The target is a DUF3791 domain-containing protein from Coriobacteriia.

Target sequence: MTERTAREIDFSVFLIHRVAESWRKTPSETFRLLDDANIVSEYIVPFYDVLHTLGEERLVNDITELAKKRGVTL

Starting nanobody, numbered sequentially along the chain: QVQLQESGGGLVQPGGSLRLSCAASGFTIGEHSMYWVRQAPEKGLEWVSTIPKGGGTAYYKDSVKGRFTVSRDNAKNTLYLQMNSLKPEDAAQYYCAAFFRTGDYLYFYRGQGTQVTVSS

Structure prediction before any mutation:
């Protein structure tokens, strides 16, 4: 229980997995692309409190558009 | 294995200062974006600060901006959070954290945390 709690929690991980599903990539590769573009550090993690109140489809689309603007090739 | 060990928490009066430390082992701290997050009773996990991998500009939650400073010492493999002008609202369990990849999987890992209590 304690070990599961230590790894399980973060909405940011959940969101990255949803992006990965949309991009048809692994979570690992999706994280690499997003983190190299500073999207994880600048957008996903800092807006943690707000993001859980928004629709997942909207968030995935917004992140995808931001990634394209920052040069990520999908 | 990856370990993160937070320390430096304690009891301070409003307006006081604390410096938190996060000793990392099992990975090189400068190669990961590192995060400070906190959890107060009856609240979810709250982001506090980010220091990007590769020495980029640190980011802060608006309510701590100007009062908190995140830094890292690569030689000691240690992350720090300098907290000045502490307020009762800053009282929480503080964690350092990072994302890790294992094969195709991604997870967000944090230490056990260190308690910060602010009381008059």
């Amino acid at each position: 229980m304690t070990e599961r709690t230590a790894r399980e929690i973060d909405f940011s991980v959940f969101l990255i997995h949803r992006v990965a599903e949309s991009w048809r990539k692994t979570p690992s590769e999706t994280f690499r692309l997003l983190d190299d573009a500073n999207i994880v550090s600048e957008y996903i993690v800092p807006f943690y409190d707000v993001l859980h109140t928004l629709g997942e489809e909207r968030l995935v689309n917004d992140i995808t558009e931001l990634a394209k603007k920052r040069g990520v090739t999908l | 294995q990856v370990q993160l060990q937070e320390s430096g928490g304690g009891l301070v009066q409003p307006g006081g200062s604390l410096r938190l430390s996060c000793a990392a082992s099992g990975f090189t701290i400068g190669e990961h974006s590192m995060y400070w997050v906190r959890q107060a009773p009856e609240k979810g996990l709250e982001w506090v600060s980010t220091i990007p991998k590769g020495g980029g500009t640190a980011y802060y939650k608006d309510s701590v901006k100007g009062r908190f400073t995140v830094s890292r010492d690569n030689a000691k493999n240690t992350l720090y959070l300098q907290m000045n002008s502490l307020k009762p609202e800053d009282a929480a369990q503080y964690y350092c954290a990072a994302f890790f990849r294992t094969g195709d999987y991604l997870y967000f890992y944090r230490g056990q945390g260190t308690q910060v209590t602010v009381s008059s």

All structures and changes in binding described here come from computation, not from measurement.

The way I see it, p.Arg101Ala is a non-event for predicted binding. In the binder's CDR3, Arg101 hydrogen-bonds to target Ser28 and lies against Ser28 and Phe31, whereas alanine keeps only the packing on Ser28. Binder Gly103 and Asp104 also lose their backbone bonds to that serine. New contacts from binder Lys53 and Leu106 may compensate. The starting design remains the running best.

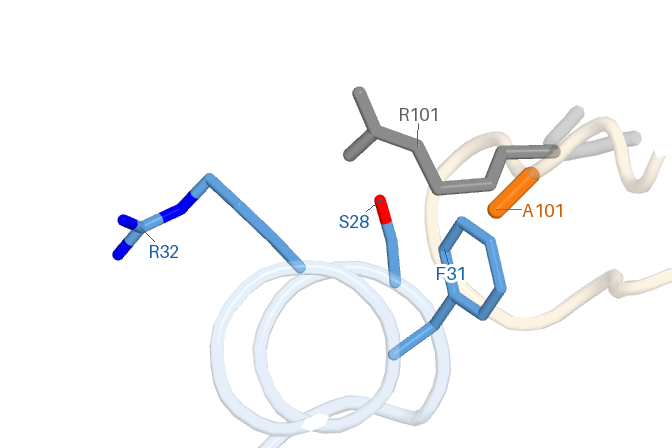
The p.Arg101Ala swap beside target Ser28, Phe31 and Arg32, with the old side chain in gray, the new one in orange and target residues in blue. Throughout, dashed lines are the polar contacts of just the one model drawn; some don't hold up in repeat predictions, and the text doesn't count them.

For the p.Asp104Phe variant, the predicted strength of binding shrinks. Asp104 in CDR3 rests on target Thr26 and pairs its backbone with that of target Ser28. With phenylalanine, the binder cannot be placed reliably. A large, oily ring may be a poor match for this polar patch, and the swap is dropped.

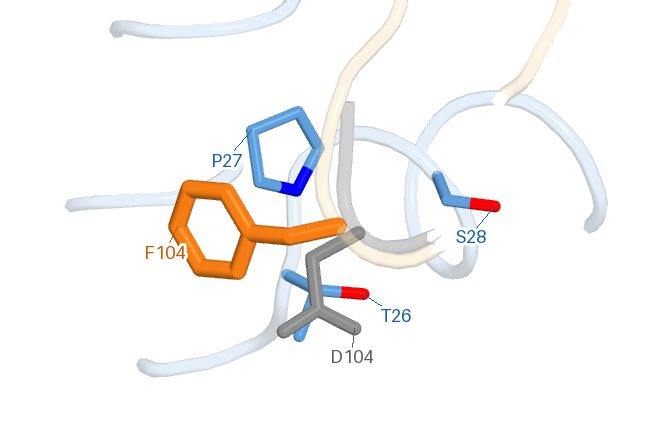
The p.Asp104Phe swap with target Thr26, Pro27 and Ser28.

Together, p.Arg101Pro and p.Phe108Val may render the binder more potent than the running best in predicted binding. Pro101 keeps the CDR3 contacts with target Ser28 and Phe31 and adds packing and a backbone hydrogen bond to target Arg32. Binder Phe108 only grazes target Val13, while the smaller valine settles against both Ile9 and Val13. Proline may stiffen the loop and valine may fit the hydrophobic helix face better, but their shares cannot be separated. Both are carried forward.

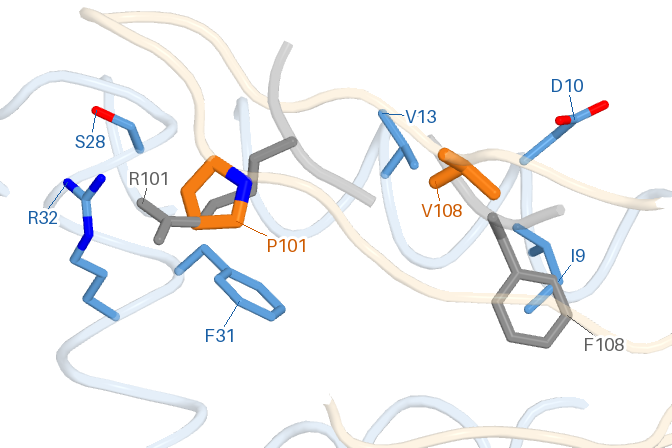
The p.Arg101Pro and p.Phe108Val swaps with target Ile9, Val13, Ser28, Phe31 and Arg32.

The p.Thr57Arg variant probably binds about as strongly as the running best, going by the prediction. Neither residue at this CDR2 position makes lasting contact with the target, so the added charge has no evident partner. Binder Pro101 loses its bond to target Arg32 at no apparent cost. Thr57 stays.

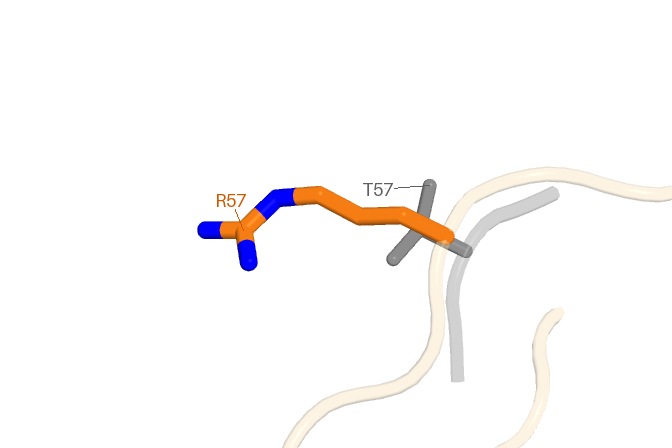
The p.Thr57Arg swap, with no target residue close enough to draw.

The variant with p.Asp104Arg and p.Leu106Tyr looks, as modelled, like a far worse binder than the running best. In CDR3, Asp104 sits at target Thr26 and Ser28, and Leu106 lies against target Ile16, Pro27 and Phe31. The variant yields no trustworthy arrangement from which to read new contacts. The charge reversal, the bulkier and more polar ring on a hydrophobic patch, or both could be responsible. Neither swap is kept.

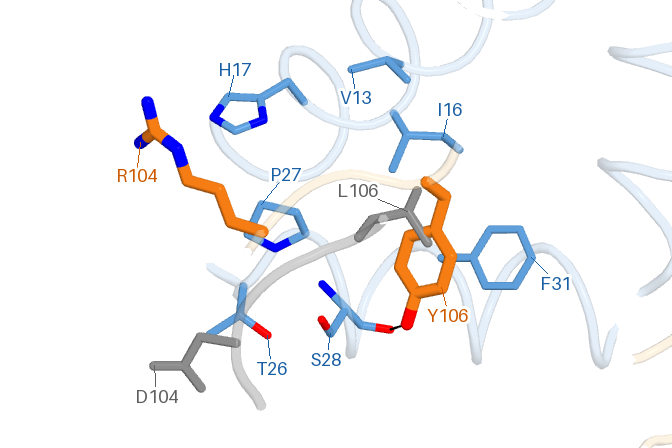
The p.Asp104Arg and p.Leu106Tyr swaps with target Ile16, Thr26, Pro27, Ser28 and Phe31.

As I read it, combining p.Tyr59His with p.Phe99Ser is a large loss for predicted binding. Tyr59 in CDR2 packs and hydrogen-bonds with target Glu42, while Phe99 in CDR3 touches target Ser12, Val13, Phe31, Val40 and Val45. The variant's placement is uncertain. Serine could hardly fill the mostly hydrophobic space the ring occupies, though the shorter histidine may also miss its partner. The running best is unchanged.

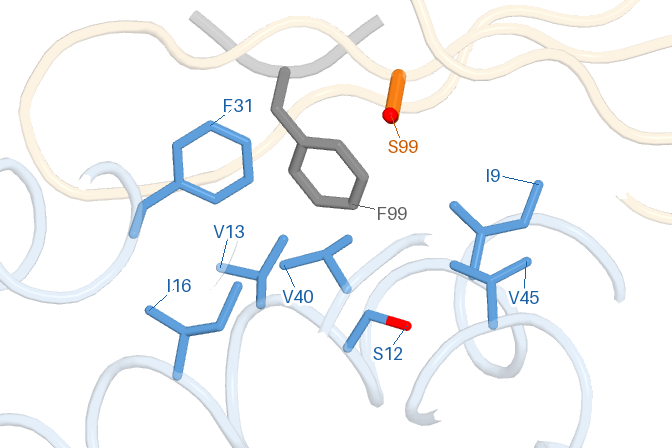
The p.Phe99Ser swap among target Ser12, Val13, Phe31, Val40 and Val45.

For the p.Ala58Thr variant, the computed strength of binding persists. Neither alanine nor threonine at this CDR2 position engages the target steadily, which probably explains why a little extra bulk and a hydroxyl matter so little. Ala58 is retained.

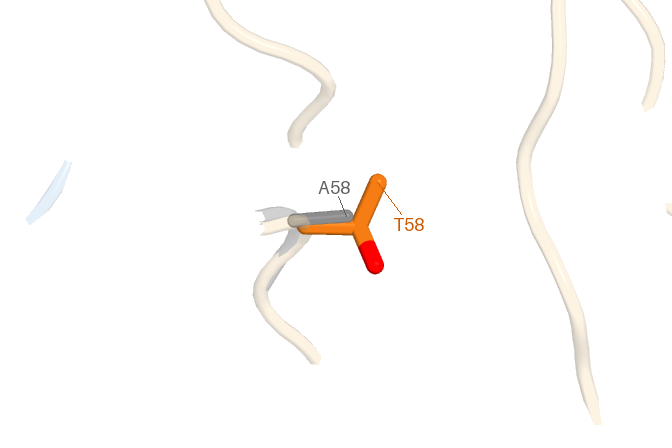
The p.Ala58Thr swap, with no target residue near enough to show.

The p.Ser33Lys swap may leave the binder about as potent as the running best in predicted binding. Ser33 in CDR1 only brushes target Asp35. Lysine forms a salt bridge with it and hydrogen-bonds to its backbone and to target Asn38 and Ser41. However, binder Lys53 loses its salt bridges to target Asp35 and Asp36, so one lysine seems to gain at the other's expense. The swap is not adopted.

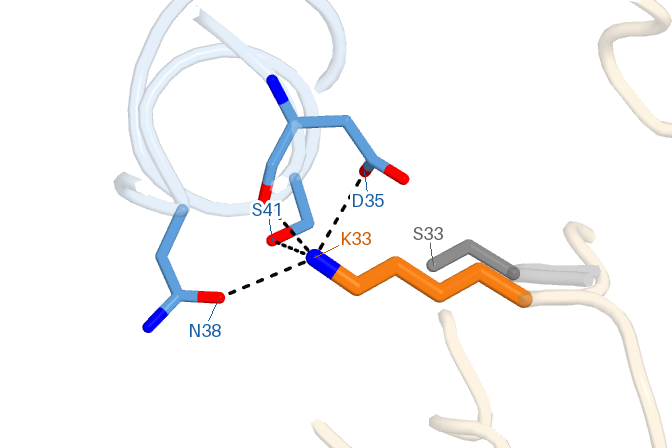
The p.Ser33Lys swap with target Asp35, Asn38 and Ser41.

The variant with p.Lys53His and p.Thr102Ser probably binds less strongly, according to the prediction. In CDR2, the salt bridges from Lys53 to target Asp35 and Asp36 become hydrogen bonds from histidine. Binder position 102 hardly meets target Ser28 either way. Elsewhere, binder Tyr107 reaches target Arg4, and binder Pro101 loses its bond to target Arg32. Losing a positive charge beside two carboxylates is a plausible cause, although it is not tested alone. Both swaps are set aside.

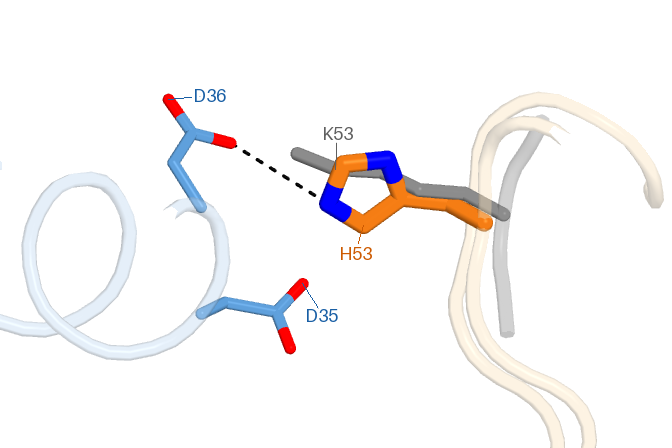
The p.Lys53His swap with target Asp35 and Asp36.

The p.Pro52Arg variant looks like a better binder than the running best in the computed comparison. Pro52 in CDR2 has no stable target contact. Arginine makes a salt bridge with target Asp35 and hydrogen-bonds to its backbone and to target Asn38. Unlike binder Lys33, it does so without costing binder Lys53 its salt bridges, which may be why this extra charge pays off. Arg52 joins the running best.

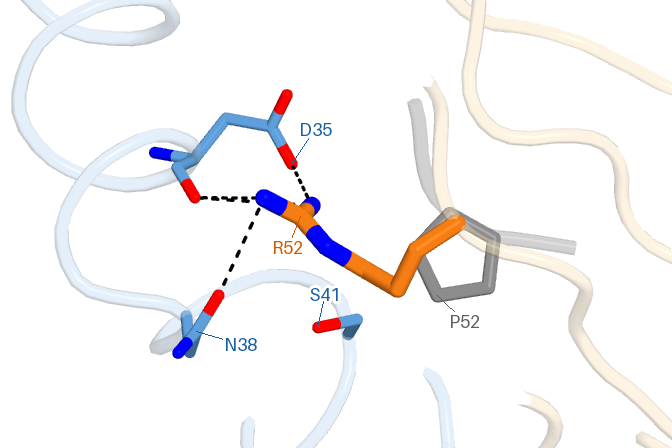
The p.Pro52Arg swap with target Asp35, Asn38 and Ser41.

To my eye, p.Gly103Ala with p.Tyr107Ile is a large loss for modelled binding. Gly103 in CDR3 makes a backbone hydrogen bond to target Ser28, which alanine scarcely touches, and binder Asp104 loses its hold on target Thr26 and Ser28. Binder position 107 has no steady contact before or after. New contacts from binder Thr102 to target Ser28 and binder Arg110 to target Ile9 do not make up the difference. The loop may need glycine's flexibility, but p.Arg101Ala loses the same bonds harmlessly, so the contacts are only a partial explanation. Neither swap is kept.

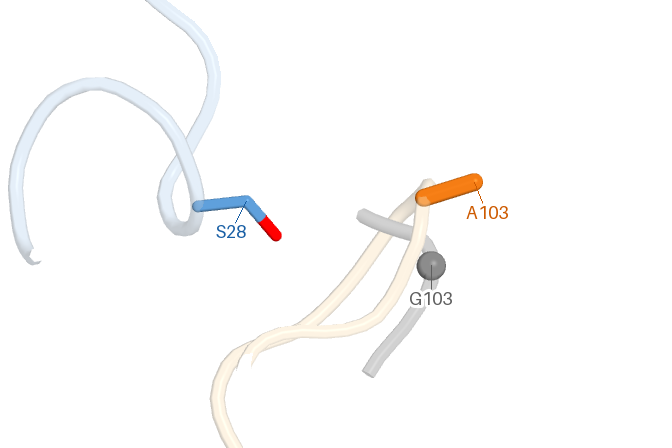
The p.Gly103Ala swap beside target Ser28.

For the variant with p.Leu106Glu and p.Tyr107Phe, the expected strength of binding shrinks sharply. In CDR3, Leu106 leans on target Ile16 and Phe31, while Tyr107 has no lasting partner. No dependable complex emerges after the swaps. A carboxylate on a hydrophobic patch seems a likelier problem than a missing hydroxyl, though the two are not separated. The running best stands.

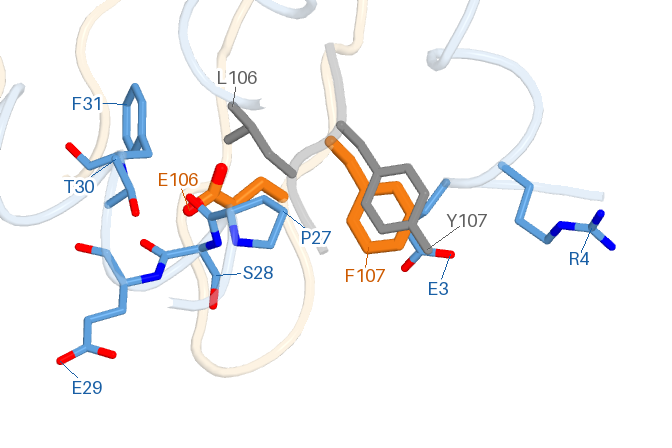
The p.Leu106Glu and p.Tyr107Phe variant laid onto the earlier design's pose, with target Arg4, Pro27, Ser28 and Phe31.

The p.Tyr35Arg swap may render the binder less potent than the running best in predicted binding. Tyr35 in CDR1 lies against target Val45, and arginine gives this up for a salt bridge with target Asp10. The new pair may not repay the lost aromatic packing and the cost of drawing charges out of water. Tyr35 stays.

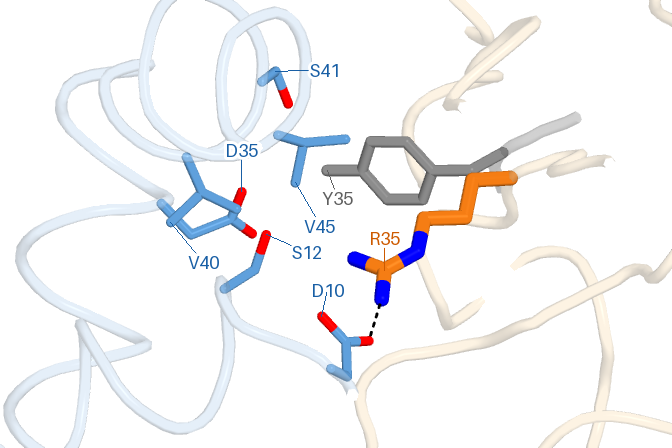
The p.Tyr35Arg swap with target Asp10, Ser41 and Val45.

The p.Tyr105Asp variant probably binds more strongly, as modelled. Both residues at this CDR3 position only skim target Ser28, so the local contacts do not explain the gain. Elsewhere, Leu45 in the binder's framework gains packing on target Thr5, and binder Arg52 on target Asp35, which may reflect a small adjustment in fit. Asp105 is carried forward.

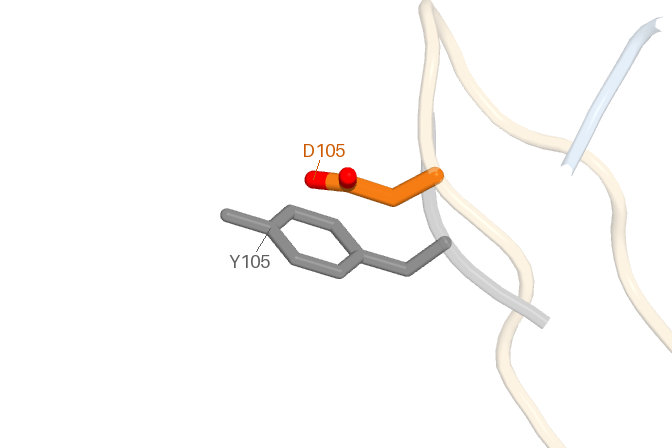
The p.Tyr105Asp swap, with no target residue within drawing distance.

The variant with p.Phe99Trp and p.Leu106Phe looks like a much worse binder than the running best in the prediction. In CDR3, Trp99 keeps target Phe31 and Val45 but loses the phenylalanine's contacts with Ser12, Val13 and Val40. Binder Phe106 extends beyond target Ile16 and Phe31 to Val13, His17 and Pro27. Binder Asp105 and Tyr107 also gain contacts, while binder Leu45 leaves target Thr5. Two enlarged side chains may crowd the same hydrophobic surface, so that extra contacts come with a poorer fit. Both are dropped.

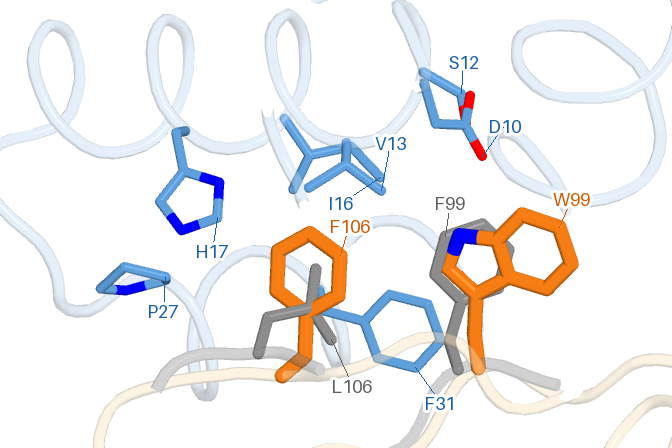
The p.Phe99Trp and p.Leu106Phe swaps with target Ser12, Val13, Ile16, His17, Pro27 and Phe31.

The way I see it, p.Thr50Leu is a loss for computed binding. Thr50 in CDR2 lightly touches target Ser41, whereas leucine presses on Ser41 and Val45 and the binder shifts. Binder Tyr35 exchanges target Val45 for a hydrogen bond to Asp10, and binder Leu45 and Arg52 lose packing, although CDR3 gains contacts with target His17 and Pro27. The larger side chain seems to act as a wedge. Thr50 is retained.

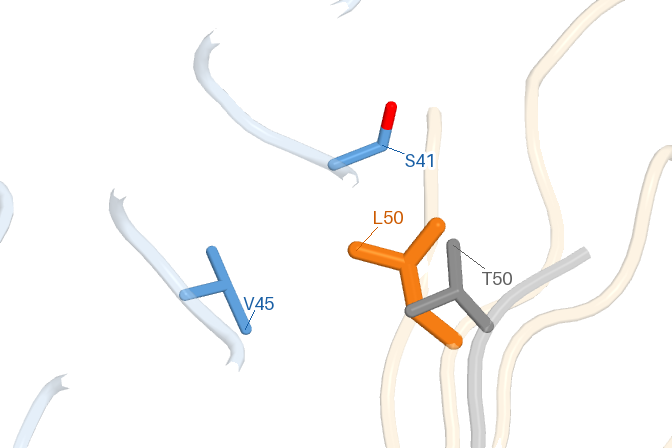
The p.Thr50Leu swap with target Ser41 and Val45.

For the variant with p.Ser33Arg and p.Arg52Ser, the predicted strength of binding shrinks. Ser52 in CDR2 keeps none of the arginine's contacts. Arg33 in CDR1 takes over the salt bridge to target Asp35 and the hydrogen bond to target Asn38, but not the bond to the Asp35 backbone. Binder Tyr59 also lets go of target Glu42, while binder Leu45 picks up target Tyr48. This suggests that where the charge is anchored matters as well as its presence. Neither swap is taken up.

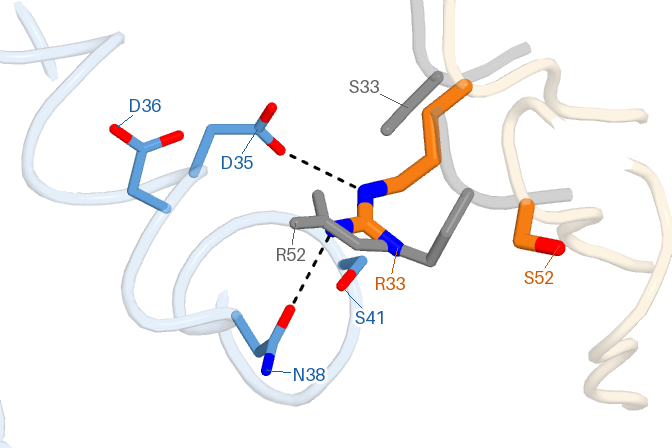
The p.Ser33Arg and p.Arg52Ser swaps with target Asp35, Asp36, Asn38 and Ser41.

The best design overall carries p.Pro52Arg, p.Arg101Pro, p.Tyr105Asp and p.Phe108Val. It is predicted to bind far better than the start, with moderate confidence in the modelled interface.

Final sequence: QVQLQESGGGLVQPGGSLRLSCAASGFTIGEHSMYWVRQAPEKGLEWVSTIRKGGGTAYYKDSVKGRFTVSRDNAKNTLYLQMNSLKPEDAAQYYCAAFFPTGDDLYVYRGQGTQVTVSS

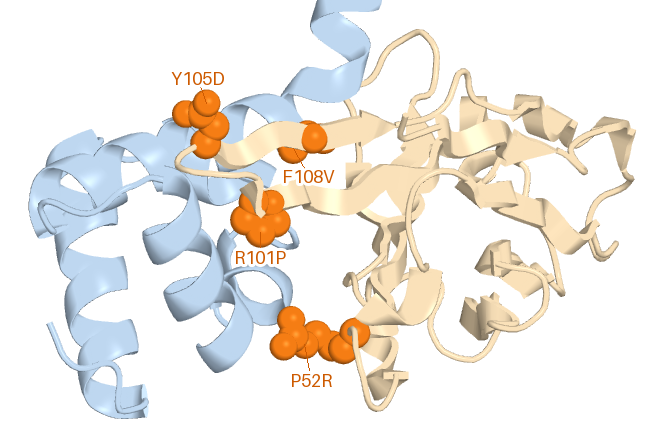
The whole final complex, with the target in pale blue, the binder in pale orange and side chains that differ from the start as orange spheres.

The predictions favor a binder that covers the target's hydrophobic surface with closely fitting side chains. Binder Phe99 sits among target Val13, Phe31, Val40 and Val45, binder Leu106 on target Ile16 and Phe31, and binder Val108 on target Ile9 and Val13. The binder's aromatic Tyr35 and Trp47 cover target Val45, and its framework Leu45 meets target Thr5, Ala6 and Glu8.

Around that core, they favor long, positive side chains at binder positions 52 and 53, facing target Asp35 and Asp36, and tyrosine at binder position 59 for target Glu42. In CDR3, they favor Pro101 against target Arg32, with Gly103 and Asp104 offering backbone bonds to target Ser28. Aspartate is preferred to tyrosine at binder position 105, for unclear reasons.

On the binder, the predictions argue against arginine at 35, leucine at 50 and phenylalanine at 104. On the evidence of paired swaps, they also discourage resizing Phe99, putting a charge or a ring at 106, replacing Gly103 or Lys53, and moving the arginine from 52 to 33. Direct new contacts appear most useful when they leave the existing ones in place.